# Editing a nanobody against a Deinococcus alkaline shock protein-related protein

The target was an alkaline shock protein-related protein from Deinococcus, or possibly one domain of it: MATPEVDISKSVLLDIAATTLEGIEGTEIAAAPLKMGEVIRNQPGSRRPRALRVTREGQDVTVDLGLNVDYGRNLLAVSQQAQRAVRENIELMTGLKVRAVNVAVQGVCLPRGQAS

The starting nanobody, numbered sequentially along its chain, was: EVQLVESGGGVVQPGGSLRLSCAASGFTGRFLTMEWVRQAPGKGPEWVSSIIRFNGRTLYADSVKGRFTISRDNSKNTLYLQMNSLRPEDTALYYCARGYGARGSASGFRTDYSSQGTLVTVSS

Computed backbone of the complex, before any changes:
Amino acid sequence: MATPEVDISKSVLLDIAATTLEGIEGTEIAAAPLKMGEVIRNQPGSRRPRALRVTREGQDVTVDLGLNVDYGRNLLAVSQQAQRAVRENIELMTGLKVRAVNVAVQGVCLPRGQAS
Amino acid sequence: EVQLVESGGGVVQPGGSLRLSCAASGFTGRFLTMEWVRQAPGKGPEWVSSIIRFNGRTLYADSVKGRFTISRDNSKNTLYLQMNSLRPEDTALYYCARGYGARGSASGFRTDYSSQGTLVTVSS
Repeated sequence: MATPEVDISKSVLLDIAATTLEGIEGTEIAAAPLKMGEVIRNQPGSRRPRALRVTREGQDVTVDLGLNVDYGRNLLAVSQQAQRAVRENIELMTGLKVRAVNVAVQGVCLPRGQAS
Repeated sequence: EVQLVESGGGVVQPGGSLRLSCAASGFTGRFLTMEWVRQAPGKGPEWVSSIIRFNGRTLYADSVKGRFTISRDNSKNTLYLQMNSLRPEDTALYYCARGYGARGSASGFRTDYSSQGTLVTVSS
């Protein structure tokens, strides 16, 4: 019997990645950085999009994400944990190949619960 | 607060069967999997099985494949673990949990679980 074609939407891939990161203590997805000339979109009351993008080329997936990391954490170790976790979850849950998970640490924040 | 309540544990002989249930008012919120995790006396937690929320696929630790079956009833928000061919090494406190990893394998994942668990004892 032929294997059905899997059609995994971009929104599902985004949800897998975002929820995976919620399971990693000491991180949050950052707001997308502003480029020169993007000040106009920074209106009162608006939200900047998350620094999380999924790109598909056939059955290959690339994830680009920016993280804020809690003060005192090992930035490289946390970034590598995020890379492994996002890759593993997408591949195991969907069967797609993750070509890369690119992480930029965009900020360092007070730990959750201390800033609130 | 998370409200996961396990039941169905007990004492059985080797080769026996039990069915665990997890009543699931706590299966709300954003998470990827519903899971069973066990902790034997004097040991750290061990992932047993997951069911992936969006497609219902199931995953098992090698130590339980072929003997245990995870399932869910979404209409009742209930998670089940059918345990067959039980062995003394399956003796543990069993917890259900909300999971953030497909296999529960990455260290550092937070675990959203009940505080109590249900005890399974397998002894002759």

All structures and binding effects described here were computed rather than measured.

1. The first step was T111S, at a binder framework threonine that had no lasting contact with the target. In summary, the prediction was a large setback. The variant could not be placed confidently on the target, and the contacts did not explain why losing a methyl group cost so much. The starting design remained the reference, the best design so far.

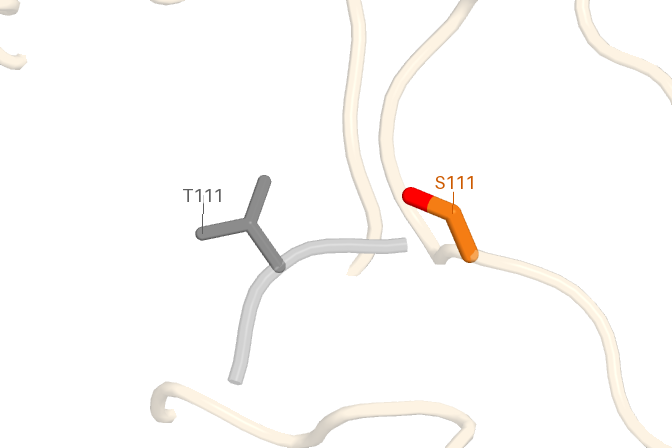
T111S overlaid on the reference pose, with the old side chain gray and the new one orange; target residues, blue elsewhere, are too distant to appear. Only one of the repeated predictions is pictured each time, with dashes for its possible hydrogen bonds; a bond that most other predictions lack is treated as absent in the text.

2. L32Y changed a leucine in the binder's CDR1 loop that touched target Thr19 and Met93, while F109L changed a phenylalanine lying against target Thr20, Gly23, Ile24 and Ala85. The variant was predicted to be affinity-enhancing and became the reference. Tyr32 kept Thr19 and hydrogen-bonded to target Glu22, which a leucine side chain cannot do, and Leu109 retained Gly23, Ile24 and Ala85. Binder Phe31 settled onto target Val12, Asp15 and Ile16, although other contacts lapsed, including binder Arg30's hydrogen bond to Thr19. This repacking may have helped, but neither edit could be credited alone.

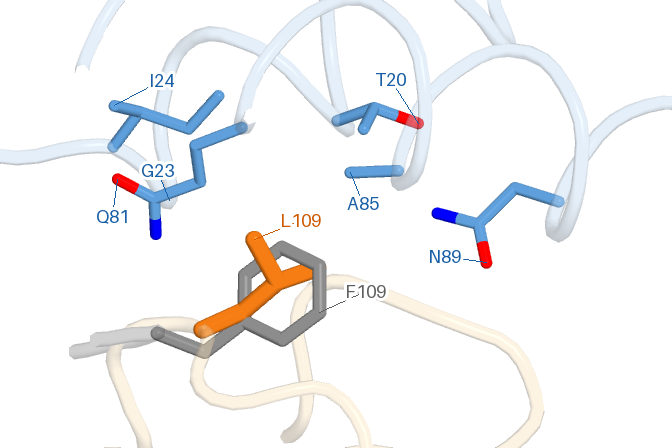
F109L beside target Thr20, Gly23, Ile24, Gln81 and Ala85.

3. T33R replaced a CDR1 threonine that only grazed target Met93. By the prediction, it likely disfavored complex formation, and strongly. No reliable binding arrangement emerged, perhaps because a charged side chain was poorly suited to the greasy surface around target Leu92 and Met93. The edit was dropped.

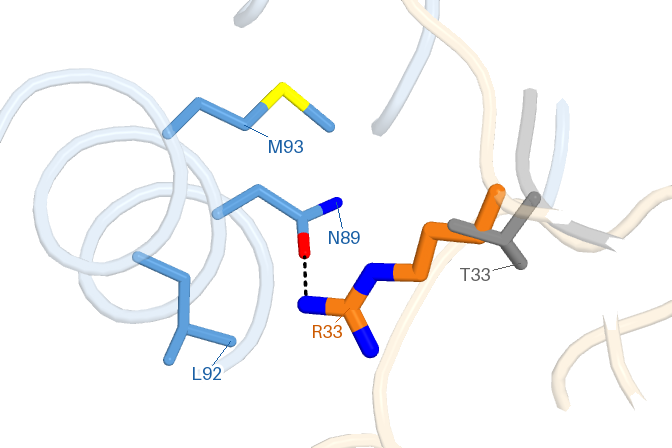
T33R beside target Asn89, Leu92 and Met93.

4. T33W replaced the same threonine at the edge of target Met93. Bearing this substitution, the binder was predicted to bind more strongly, and it became the reference. Trp33 lay against target Leu92 and Met93 and hydrogen-bonded to Asn89, while binder Ala102 lost Leu92 and binder Ser107 lost a hydrogen bond to target Glu88. The site apparently had room for bulk of the right chemistry: tryptophan offers a broad nonpolar face and a hydrogen bond donor without arginine's charge.

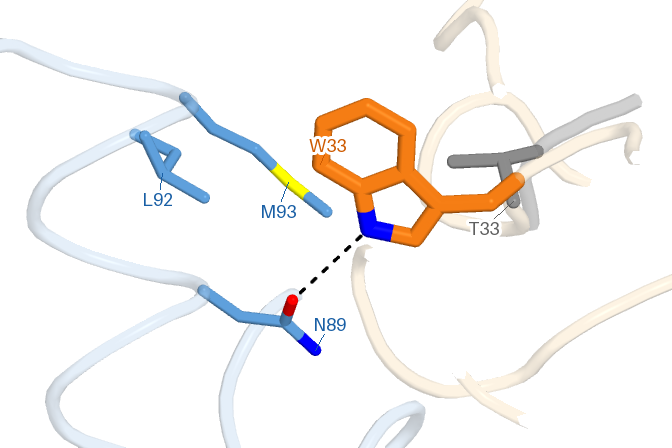
T33W beside target Asn89, Leu92 and Met93.

5. Y32A removed the ring that touched target Thr19 and bonded to Glu22. Alongside it, N55H changed a CDR2 asparagine that hydrogen-bonded to the backbone of target Leu92 and Met93. Relative to the reference, the modelled pair seemed to disfavor complex formation sharply and was discarded. With no dependable structure to inspect, disruption of either set of hydrogen bonds was only a plausible cause.

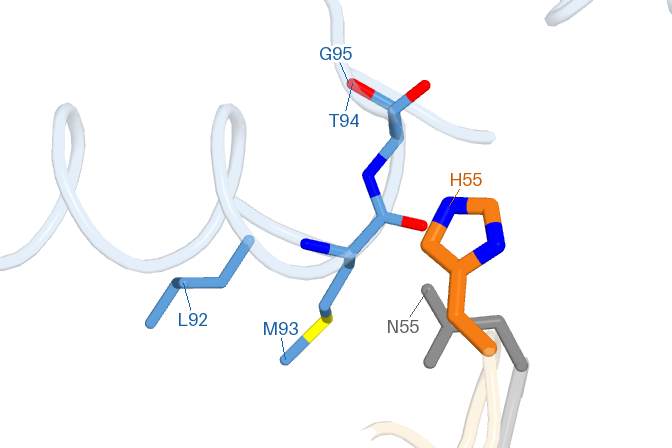
N55H overlaid on the reference pose, near target Leu92, Met93, Thr94 and Gly95.

6. F54L altered a CDR2 phenylalanine resting on target Met93. For this variant, binding was expected to be much weaker than the reference's, so Phe54 stayed. Leu54 still reached Met93, but binder Phe31 and Tyr32 lost target Thr19, which binder Tyr100 picked up, and Tyr32's bond to target Glu22 disappeared. The aromatic ring may have helped seat the neighboring loop.

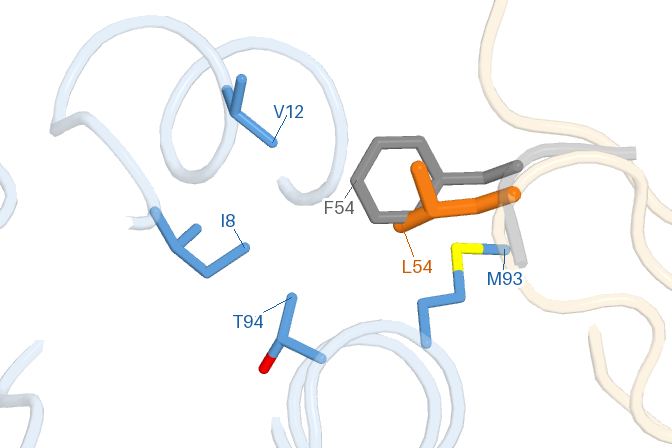
F54L beside target Ile8, Val12, Met93 and Thr94.

7. Y100H changed a binder tyrosine that leaned on target Glu22 and Gly23 and used its backbone to hydrogen-bond to Asn89. The computed result amounted to a neutral change, and the reference kept Tyr100. His100 preserved those interactions and added target Thr19. A smaller ring probably sufficed, especially as the hydrogen bond came from the main chain.

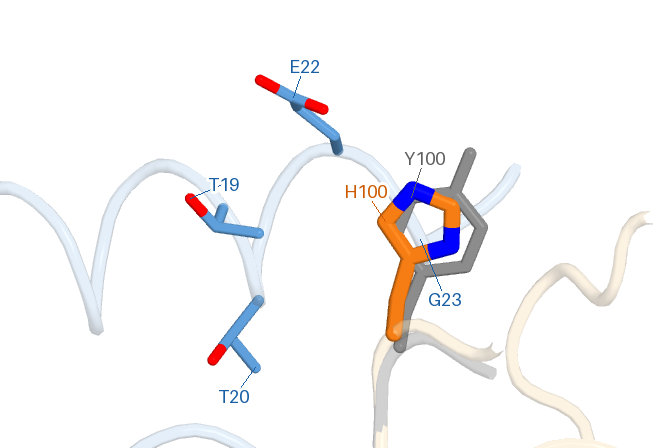
Y100H beside target Thr19, Thr20, Glu22 and Gly23.

8. Y32L, W33R and R103E came together. Binder Tyr32 had engaged target Thr19 and Glu22, Trp33 had covered target Asn89, Leu92 and Met93, and Arg103 had formed a salt bridge with target Glu88. The variant was predicted to be severely affinity-lowering and was set aside. It gave no trustworthy complex. Reversing the charge opposite Glu88 could have caused repulsion, but two aromatic rings vanished too, and arginine at 33 had already fared badly.

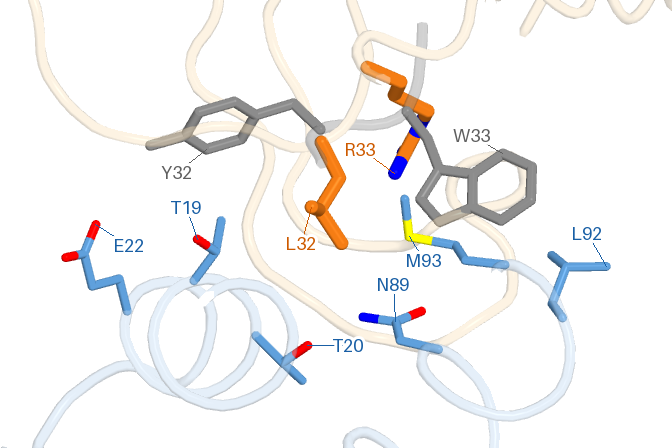
Y32L and W33R among target Thr19, Glu22, Asn89, Leu92 and Met93.

9. This step combined I52V, Y100E and G101Q. Binder Ile52 had touched target Met93, Tyr100 had met target Glu22, Gly23 and Asn89, and Gly101 had brushed Asn89. As modelled, the trio likely disfavored complex formation heavily, and the reference stood. The binder's placement became uncertain. Glutamate may have been repelled by target Glu22, or glutamine may have crowded a spot suited to glycine.

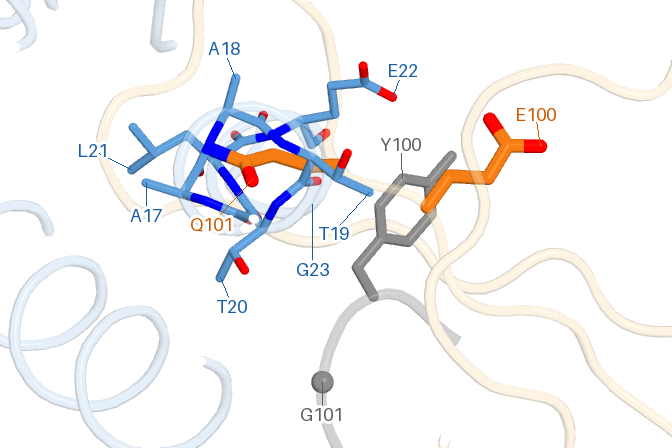
Y100E and G101Q overlaid on the reference pose, near the target stretch from Ile16 to Gly23.

10. F54V, Y100H and L109R changed the ring on target Met93, the ring on target Glu22 and Gly23, and the leucine against target Gly23, Ile24, Gln81 and Ala85. Bearing these substitutions, the binder was predicted to bind far less strongly, and none was kept. No convincing complex emerged. Since Y100H alone had been neutral, suspicion fell on the shortened side chain at 54 or the new charge on a largely nonpolar patch at 109.

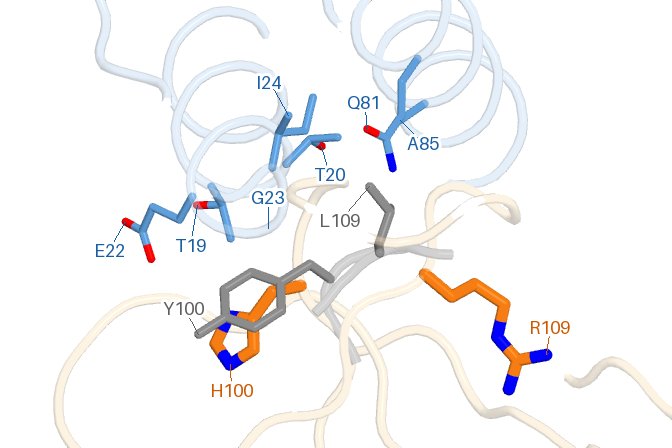
L109R and Y100H overlaid on the reference pose, near target Glu22, Gly23, Ile24, Gln81 and Ala85.

11. Y32L, W33V and G101S replaced the tyrosine on target Thr19 and Glu22, the tryptophan on target Asn89, Leu92 and Met93, and the glycine skimming Asn89. Relative to the reference, they seemed in the prediction to disfavor complex formation greatly and were dropped. The binder found no clear orientation, possibly because leucine and valine supplied neither the breadth nor the hydrogen bonds of the rings they replaced. The serine's share was unknown.

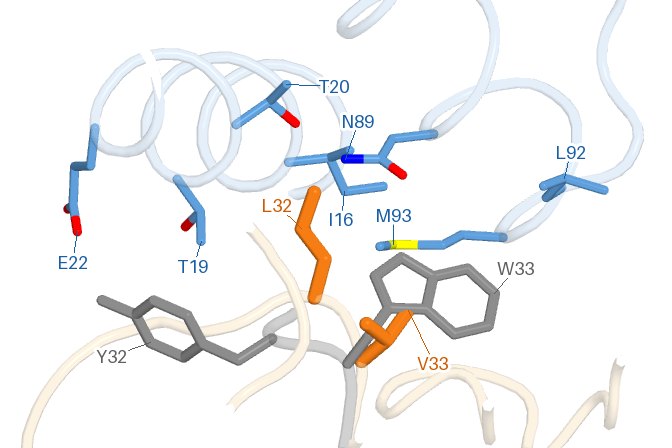
Y32L and W33V overlaid on the reference pose, near target Thr19, Glu22, Asn89, Leu92 and Met93.

12. Y32R changed only the tyrosine that rested on target Thr19 and bonded to Glu22. Binding was expected to be far weaker than the reference's, so Tyr32 remained. Arginine could in principle pair with Glu22, yet no credible bound structure appeared. A flat, uncharged side chain against Thr19 probably mattered more than a nearby opposite charge.

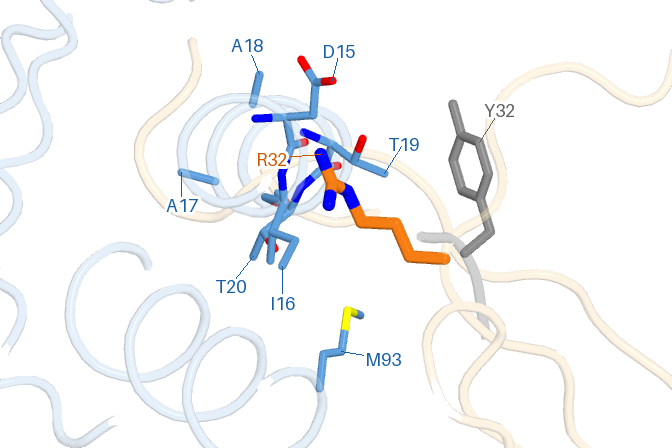
Y32R overlaid on the reference pose, near target Asp15, Ile16, Thr19, Thr20 and Met93.

13. I52A, R53L and R110K were made together. In CDR2, Ile52 had pressed on target Met93 and Arg53 had no regular partner, while binder Arg110 had lain against target Gly23, sharing a backbone-to-backbone hydrogen bond. In summary, the prediction was an improvement, and all three edits entered the reference. Ala52 hardly reached Met93, Leu53 still lacked a partner, and Lys110 kept the backbone bond while adding contact with target Glu25. Binder Tyr100 regained target Thr19, and Tyr32 lost its bond to target Glu22, suggesting that bond was dispensable. These shifts did not reveal which edit helped.

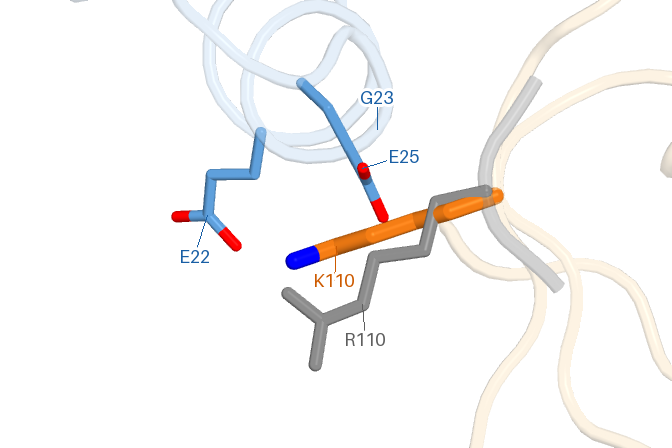
R110K beside target Glu22, Gly23 and Glu25.

14. Y100N, A102S and G108R followed. Binder Tyr100 had packed along target Thr19, Glu22 and Gly23, Ala102 had touched target Glu88, and Gly108 had bonded through its backbone to target Gln81. The variant was computed to be strongly affinity-lowering and was not kept. Its position on the target was unresolved. Losing the ring may have weakened packing, and replacing glycine may have strained the loop.

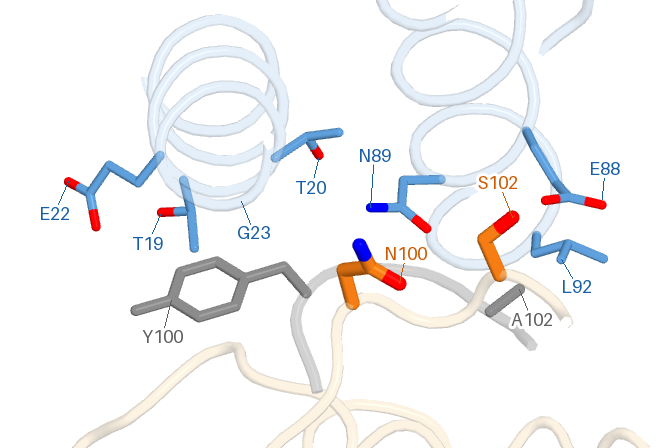
Y100N and A102S overlaid on the reference pose, near target Thr19, Glu22, Gly23, Glu88 and Asn89.

15. Y32L and K110R restored two starting residues, replacing the tyrosine on target Thr19 and the lysine on target Gly23 and Glu25. By the prediction, the pair likely disfavored complex formation by a wide margin, and the reference held. Yet Leu32 touched target Thr19 and Met93, and Arg110 added a salt bridge to Glu25 and a hydrogen bond to the backbone of target Glu22. These contacts did not explain the decline, though it fit the poor showing of every variant that gave up Tyr32.

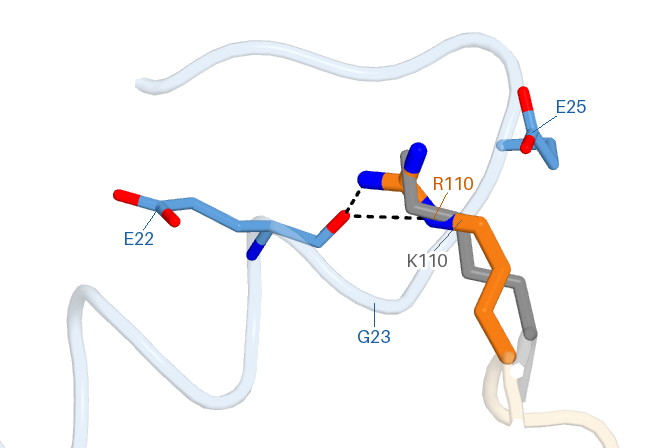
K110R beside target Glu22, Gly23 and Glu25.

16. L109N put a polar amide in place of the leucine against target Gly23, Ile24, Gln81 and Ala85. Bearing this substitution, the binder was predicted to bind with about unchanged strength, and Leu109 was retained. Asn109 only skimmed the same residues, so tight packing there apparently contributed little.

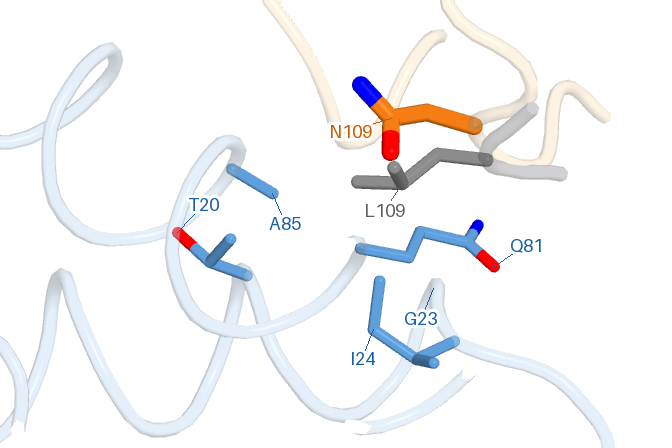
L109N beside target Thr20, Gly23, Ile24, Gln81 and Ala85.

The best design came from step 13 and carried L32Y, T33W, I52A, R53L, F109L and R110K. It had a confidently modelled interface and was predicted to bind far better than the starting nanobody: EVQLVESGGGVVQPGGSLRLSCAASGFTGRFYWMEWVRQAPGKGPEWVSSIALFNGRTLYADSVKGRFTISRDNSKNTLYLQMNSLRPEDTALYYCARGYGARGSASGLKTDYSSQGTLVTVSS

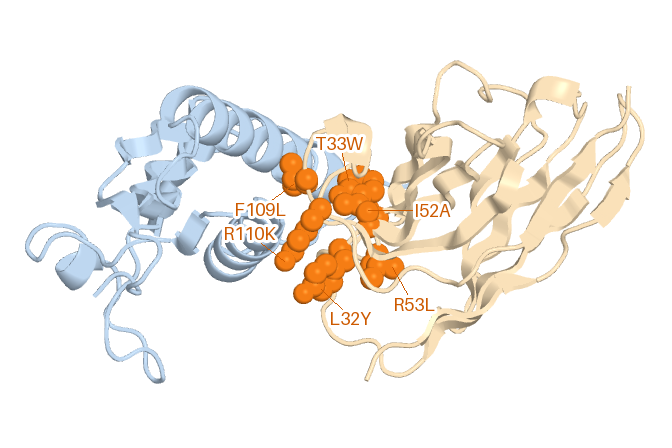
The final complex, with the target pale blue, the binder pale orange and side chains that differ from the start shown as orange spheres.

The predictions favored a binder that laid aromatic side chains across the target's helices: Phe31 on target Val12, Asp15, Ile16, Thr19 and Met93, Tyr32 on Thr19, Trp33 on Asn89, Leu92 and Met93, and Phe54 on Val12 and Met93. At binder position 100, either tyrosine or histidine served. Around this core, binder Arg103 paired with target Glu88, binder Asn55 bonded to the target's backbone, and the main chain at binder positions 100, 108 and 110 bonded to target Asn89, Gln81 and Gly23, respectively. None of those polar links was tested alone. Binder position 109 accepted leucine or asparagine, and alanine at 52, leucine at 53 and lysine at 110 were favored as a set.

The predictions argued against arginine at binder positions 32 or 33, leucine at 54 and serine at 111. Glutamate at 100 or 103 and arginine at 108 or 109 also looked risky, though they appeared only alongside other edits.